Side-chain preferences of an antibody Fv against a Nif11 domain

The starting design is an antibody Fv modelled against a bacterial Nif11 domain-containing protein. All structures and binding effects described here are inferred by computation, not observed.

Target sequence: MTVASAKAYIQRMREDETFRRTVNDCEDEAANWAFLRHNGYEFSLQEFKAAQAEIYDEYGITPL

Starting design: VH: EVQLVQSGAEVKKPGSSVKVSCKASGGLFVFYYISWVRQAPGQGLEWMGGIDPVSGITNYAQKFQGRVTITADESTSTAYMELSSLRSEDTAVYYCARKLYEVLIKEASPVSWGQGTLVTVSS VL: NFMLTQPHSVSESPGKTVTISCTRSSGSIGSDPVYWYQQRPGSAPTTVIYRNNERASGVPDRFSGSIDSSSNSASLTISGLKTEDEADYYCQSADRSAKVRVFGGGTKLTVL

Backbone model:
């Protein structure tokens, strides 16, 4: 579980439409987290928040 | 298939408050920015505000600042909008809408809409 | 905050083309992606265009979006107009400095 893993997940979601669709179509949150772990992405919500903040700062935008 | 399901219609008196819920399905809740939009009868769409569920940071249109509170509960995948000090002018259909964060898709993504919740304010 | 101005209504015959404008009052139209929404009577809005010119899933290719920096406006163009296109159309963009989103006033499209 790392911030680097959360950043890698974010990059995969941006680059891979098929992966993104699979994640977004999953109706069971526990199964969704299991899918992420199976694909090598393991991070806490705090680590995701840190990764998101770093990427938003890099791009110069905020959620809106 | 509808992925945003809102709570039912409400009838309220002036001066009271209303809290509308919006339950999301599909995808992980914390990956979406949630907005609230209202539409008075015969009128256009009006953005009220939104929330980043991860940080809890909210943005509100100036018109509603001080009267609107938007919250999110990650454990139930539900966002809430509470509007206080209701007036007859607040009679409207209230919609939730969600989009992926800009970090998760480099540019804007399509917005998904809830079915709407009619709130009627009358004495 | 800026305003987004749309014509109140437009009308045209089936098979023809209409263009709905969305003019930004201050700051550049290009500073944030423009969205277009369709709302049929009695229904929730649906997204037709995002990111200025990208069609949402299931939207026919006769719908297109564009940006014109010289007029500081966005446009939604619907070719091969069908009676099912009769709806209200709204543009939307963000004001990043004020941290709000802004809708246009909406355009009623009538297909006669």

Numbering is sequential along each chain. Binder residues carry VH or VL, and residues without a chain label belong to the target.

CDR-H1 lies against a largely hydrophobic helical surface that includes Tyr9, Trp33, Phe43, Leu45 and Phe48. CDR-H2 meets Phe48 and Lys49, while CDR-H3 reaches Ile10, Arg20, Ile55 and Tyr56. Both chains gather around the target's tail, Thr62 to Leu64. Each candidate is made from, and compared with, the best design so far, called the reference.

1. This candidate has asparagine in place of VH Tyr101, whose ring rests against Gln52, Tyr56 and Pro63 from CDR-H3. It would seem that the mutation leaves predicted affinity far higher, and the candidate becomes the reference. The asparagine hydrogen-bonds to Tyr56, VH Asp52 gains a bond to Gln52, and VH Glu102 gains one to the Leu64 backbone. A small polar residue probably lets its neighbours approach their partners.

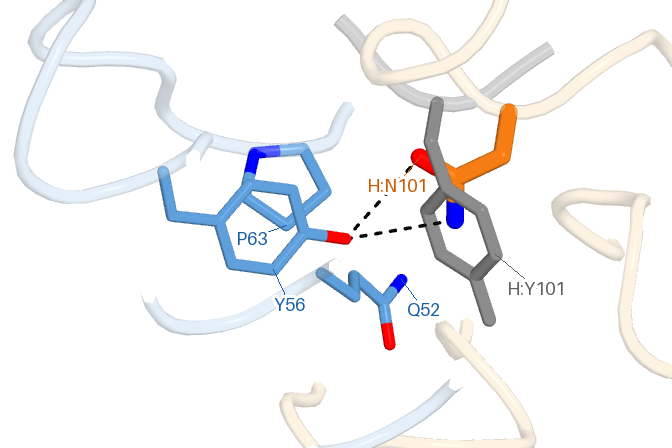
Asparagine (orange) in place of VH Tyr101 (gray), with target residues Gln52, Tyr56 and Pro63 in blue. Throughout, dashed lines are the polar contacts of just the one model drawn; the description keeps to bonds found in a majority of the models.

2. Arginine goes in place of VH Ile105, a CDR-H3 residue lying against Arg20. The substitution reduces predicted affinity, so the reference stands. The new side chain still touches Arg20 but brings two positive charges together, and repulsion is the likely cost.

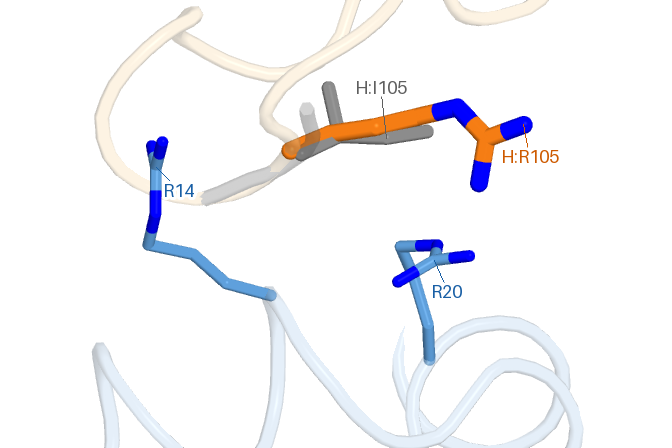
Arginine in place of VH Ile105, with Arg14 and Arg20.

3. Histidine goes in place of VH Leu104, which sits among Ile10, Met13 and Phe48. Against the reference, this CDR-H3 variant loses on computed affinity. It forms hydrogen bonds with Tyr9 and the Arg14 backbone, but VH Asn101 loses its bond to Tyr56. The new bonds apparently do not repay that loss and the placing of a polar ring in a greasy patch.

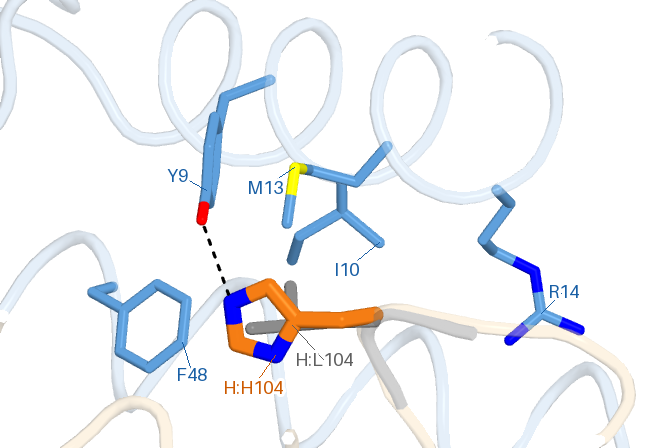
Histidine in place of VH Leu104, with Tyr9, Ile10, Met13, Arg14 and Phe48.

4. The binder takes tryptophan in place of VH Tyr33, which contacts Pro63 and Leu64 from CDR-H1, and valine in place of VH Ser55, which grazes Gln52 and Tyr56 from CDR-H2. Its modelled grip is thereby loosened. Tryptophan keeps the same partners and valine meets Gln52, Ala53 and Tyr56, but the pose shifts. VH Gly27 loses its backbone bond to Cys26, and VH Leu28 leaves Asn32 and Trp33. Added bulk may displace CDR-H1, though neither mutation can be blamed alone.

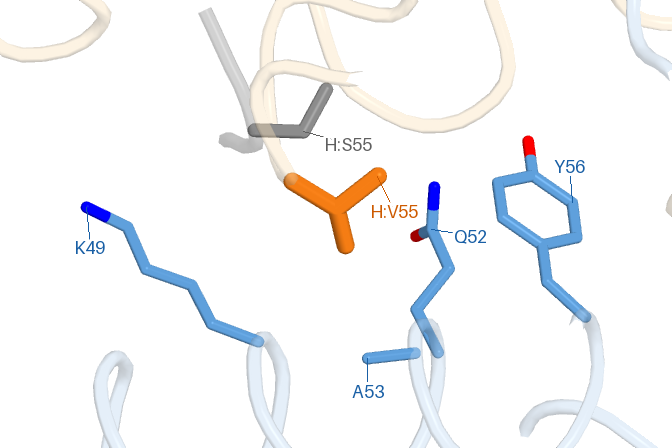
Valine in place of VH Ser55, with Lys49, Gln52, Ala53 and Tyr56.

5. Methionine goes in place of VH Val30, which touches Leu45 from CDR-H1. Introduced into this binder, it is a predicted improvement for binding and is carried forward. Methionine reaches Trp33, Phe43 and Phe48 as well as Leu45. Its long, flexible side chain likely fills an aromatic pocket, outweighing a lost bond between VL Arg96 and Thr62.

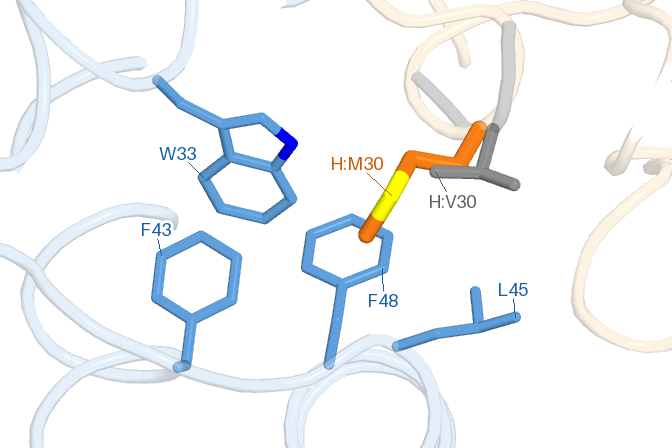
Methionine in place of VH Val30, with Trp33, Phe43, Leu45 and Phe48.

6. This candidate combines asparagine in place of VH Phe31 in CDR-H1 with alanine in place of VH Asn59 in CDR-H2. The old ring contacts Tyr9, Val23, Leu36, Phe43 and Phe48, while VH Asn59 contacts Leu64. With both mutations present, the binder is expected to bind better, and it becomes the reference. VH Asn31 hydrogen-bonds to Tyr9, VH Ala59 only brushes Leu64, and VH Leu28 and VH Met30 pick up Leu36 and Tyr9 respectively. The bond and the repacking may compensate for the ring, but the credit belongs to the pair.

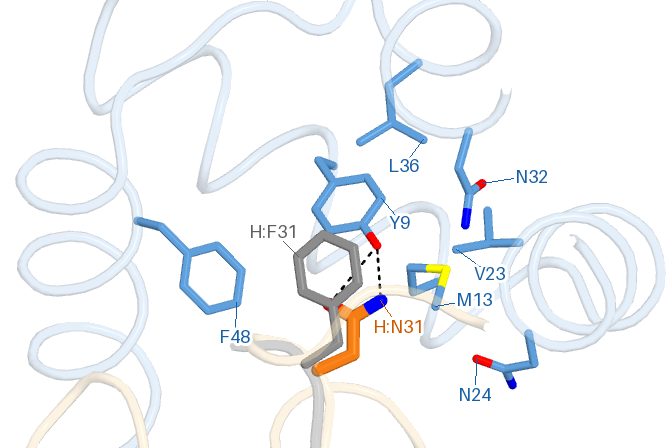
Asparagine in place of VH Phe31, with surrounding residues including Tyr9, Val23, Leu36 and Phe48.

7. Isoleucine goes in place of VL Val100, a CDR-L3 residue in faint contact with Leu64. The mutation would seem to leave predicted affinity about where it was, and it is not kept. Isoleucine is just as marginal, so its extra carbon presumably finds nothing to fill.

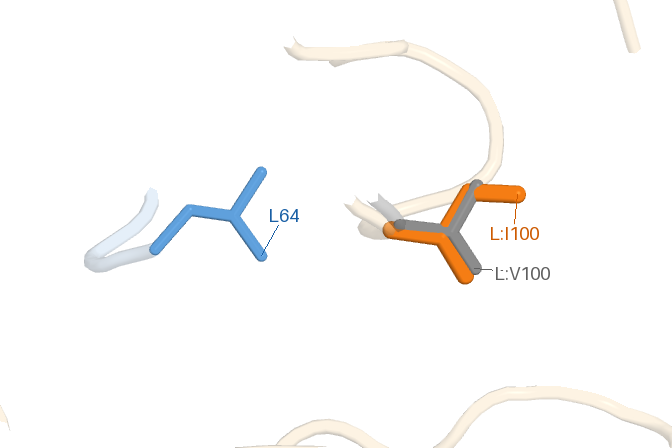
Isoleucine in place of VL Val100, with Leu64.

8. Arginine in place of VH Val54 comes with isoleucine in place of VH Glu102. The CDR-H2 valine rests on Phe48 and Lys49, while the CDR-H3 glutamate bonds to the Leu64 backbone and, through its own backbone, to Arg14. The double substitution greatly reduces predicted affinity. No reliable binding arrangement emerges, so there are no new contacts to interpret. Positive charge beside Lys49 and loss of the glutamate's bond are both possible causes.

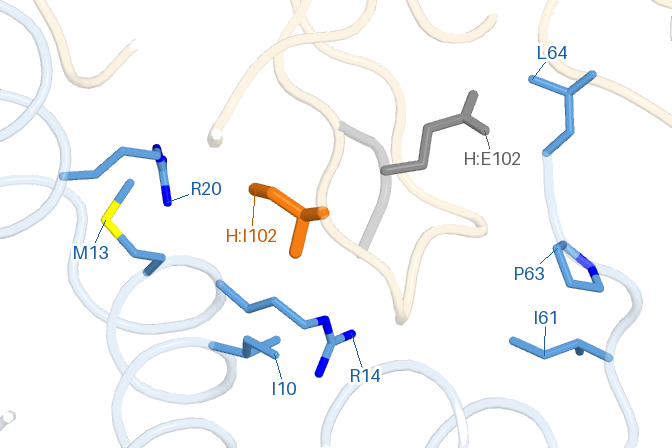
Isoleucine in place of VH Glu102, with nearby residues including Arg14, Arg20, Pro63 and Leu64.

9. Leucine goes in place of VH Gly26, which skims Asn24, Cys26 and Glu27 from CDR-H1, and serine in place of VH Leu100, which leans on Arg20 from CDR-H3. Against the reference, the variant loses heavily on computed affinity. The new leucine meets Glu27, but serine finds no lasting partner. Three hydrogen bonds disappear: VH Gly27 to Cys26, VH Tyr32 to Asn24 and VH Glu102 to Arg14. Both loops seem unsettled, by either mutation or by the two together.

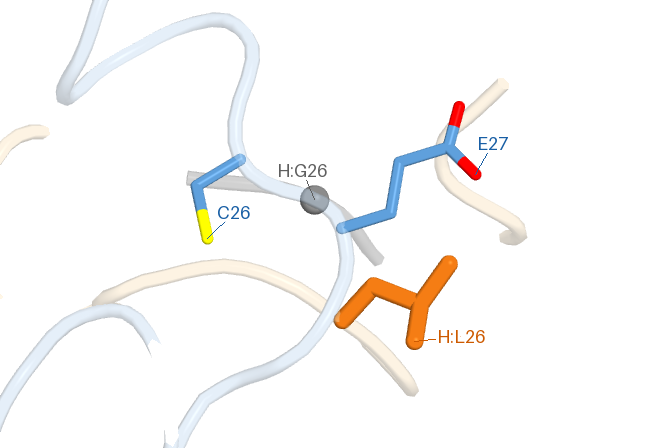
Leucine in place of VH Gly26, with Cys26 and Glu27.

10. The binder takes glycine in place of VH Asn31, the hydrogen-bond partner of Tyr9. Its predicted grip is thereby loosened. Glycine cannot supply that side-chain bond and scarcely reaches Phe48 and Gln52, while nearby CDR-H1 contacts with Cys26 and Leu36 lapse. This suggests that asparagine both engages the target and steadies the loop.

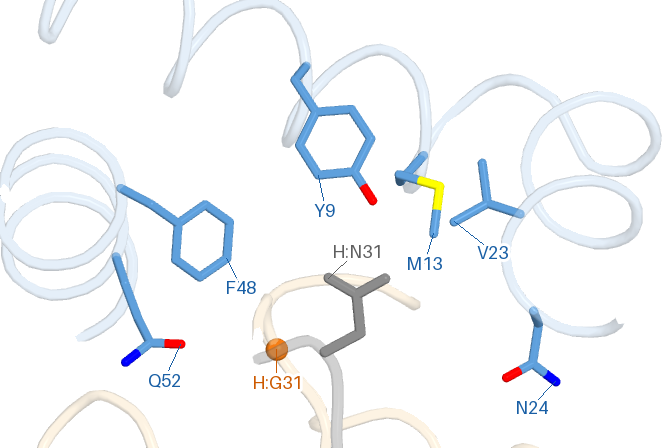
Glycine in place of VH Asn31, with nearby residues including Tyr9, Phe48 and Gln52.

11. Arginine goes in place of VH Gly26, at the fringe of Asn24, Cys26 and Glu27. Introduced here, it is a roughly neutral change for modelled binding and is not kept. Arginine bonds to the backbones of Asn24 and Asp25 and lies against Glu27, but the bonds from VH Glu1 to Glu27 and VH Gly27 to Cys26 are lost. Gains and losses appear to cancel, so glycine itself does not seem essential.

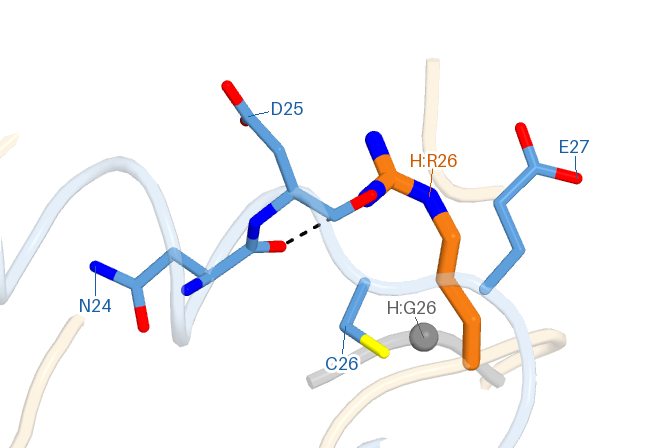
Arginine in place of VH Gly26, with Asn24, Asp25, Cys26 and Glu27.

12. Phenylalanine in place of VH Met30 accompanies glutamine in place of VH Asn31. The methionine contacts Tyr9, Trp33, Phe43, Leu45 and Phe48, and the asparagine bonds to Tyr9. With this pair present, the binder is expected to bind worse. Phenylalanine keeps those partners except Tyr9, glutamine keeps the bond, and VH Leu28 loses Leu36. The larger pair may fit less snugly, although their separate effects are unknown.

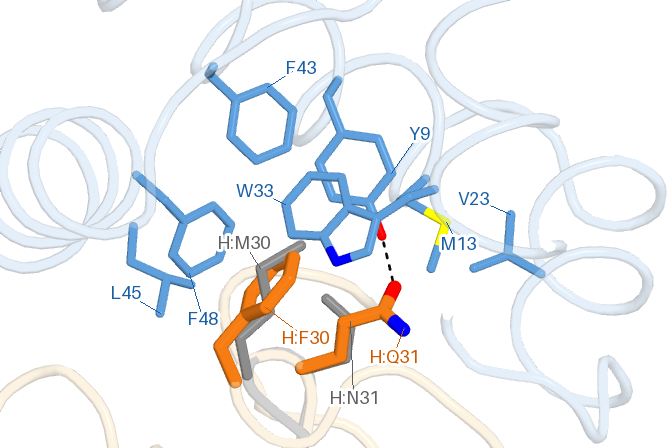
Phenylalanine in place of VH Met30 and glutamine in place of VH Asn31, with residues including Tyr9, Trp33, Phe43 and Phe48.

13. Glutamine goes in place of VL Arg101, which hydrogen-bonds to the Leu64 backbone from CDR-L3. It would seem that computed affinity stays about where it was, and the reference stands. Glutamine rests against Leu64 without the bond, suggesting that this interaction is replaceable.

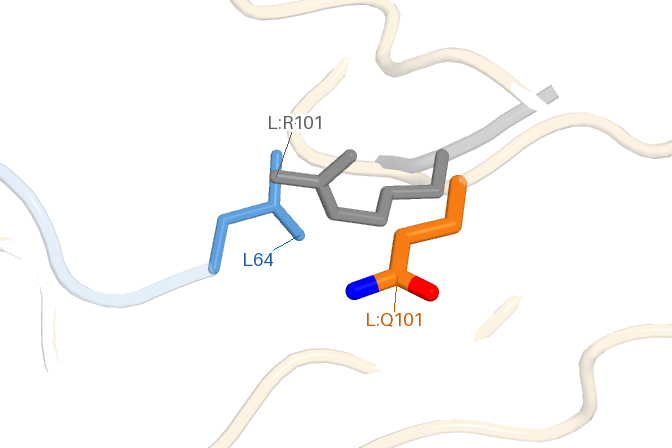
Glutamine in place of VL Arg101, with Leu64.

14. Serine goes in place of VL Lys99, a CDR-L3 residue lying along Thr62. The substitution is about neutral for predicted affinity and is not kept. Serine makes only glancing contact with Thr62 and Leu64, so the lysine's contact probably contributes little.

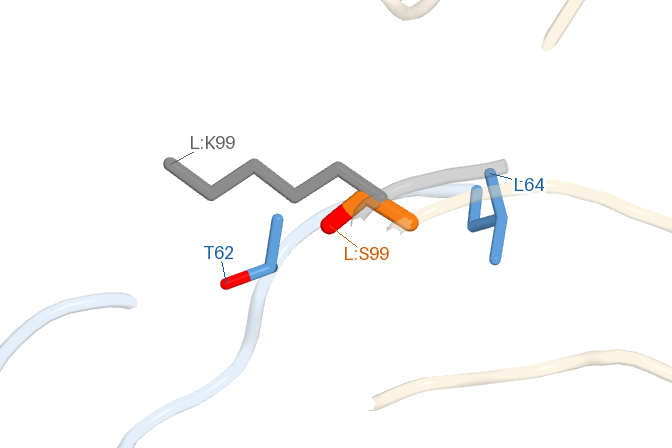
Serine in place of VL Lys99, with Thr62 and Leu64.

15. Isoleucine goes in place of VH Leu100, which contacts Arg20. Against the reference, the variant roughly ties on modelled affinity and is not adopted. Isoleucine hardly reaches Arg20 or Asn24, but VH Leu104 gains Phe48 and VH Lys106 forms a salt bridge with Glu15. These gains may offset the reduced local contact.

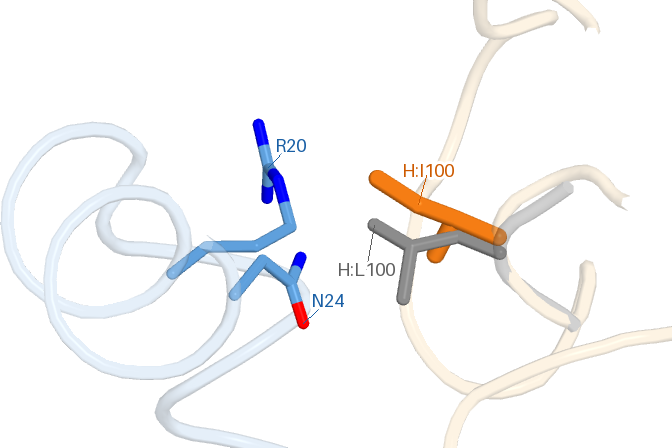
Isoleucine in place of VH Leu100, with Arg20 and Asn24.

16. The binder takes isoleucine in place of VH Asn31, which bonds to Tyr9. Its computed grip is thereby loosened. Isoleucine touches Tyr9 without bonding to it, VH Met30 loses its Tyr9 contact, and VL Arg51 comes near the like-charged Arg20. Hydrophobic contact seems a poor substitute for the amide's hydrogen bond.

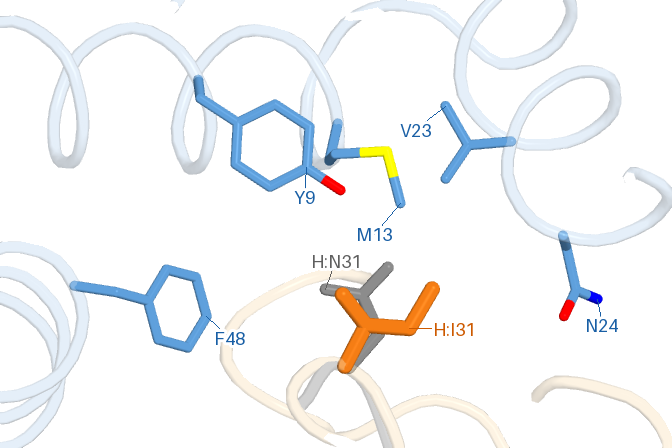
Isoleucine in place of VH Asn31, with Tyr9, Met13, Val23, Asn24 and Phe48.

The best design overall is candidate 6. It carries methionine in place of VH Val30, asparagine in place of VH Phe31, alanine in place of VH Asn59 and asparagine in place of VH Tyr101. It is predicted to bind far better than the starting design, and its interface is modelled with confidence.

Final design: VH: EVQLVQSGAEVKKPGSSVKVSCKASGGLFMNYYISWVRQAPGQGLEWMGGIDPVSGITAYAQKFQGRVTITADESTSTAYMELSSLRSEDTAVYYCARKLNEVLIKEASPVSWGQGTLVTVSS VL: NFMLTQPHSVSESPGKTVTISCTRSSGSIGSDPVYWYQQRPGSAPTTVIYRNNERASGVPDRFSGSIDSSSNSASLTISGLKTEDEADYYCQSADRSAKVRVFGGGTKLTVL

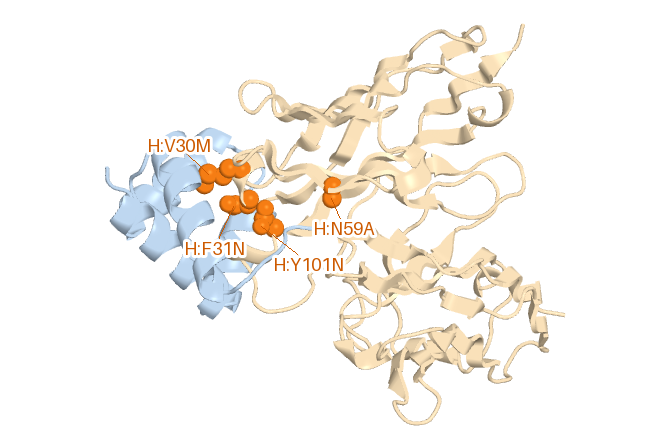
The final complex, with the target in pale blue, the binder in pale orange and side chains that differ from the start as orange spheres.

The predictions favor an interface carried mainly by VH. They prefer a flexible hydrophobic side chain, methionine, at VH position 30 among Trp33, Phe43, Leu45 and Phe48, and leucine over histidine at VH position 104 beside Ile10 and Met13. At VH positions 31 and 101 they favor asparagine, whose short amide can bond to Tyr9 and Tyr56 respectively. The single mutations tried in CDR-L3 and at VH positions 26 and 100 make little predicted difference.

The predictions argue against positive charge at VH position 105 beside Arg20, and against giving up the hydrogen bond at VH position 31. On the less direct evidence of paired mutations, they also disfavor enlarging VH positions 30 and 31 or 33 and 55 together, replacing both VH Val54 and VH Glu102, and combining leucine at VH position 26 with serine at VH position 100. Added contacts at one position are not expected to help if they cost the surrounding loops their own hold on the target.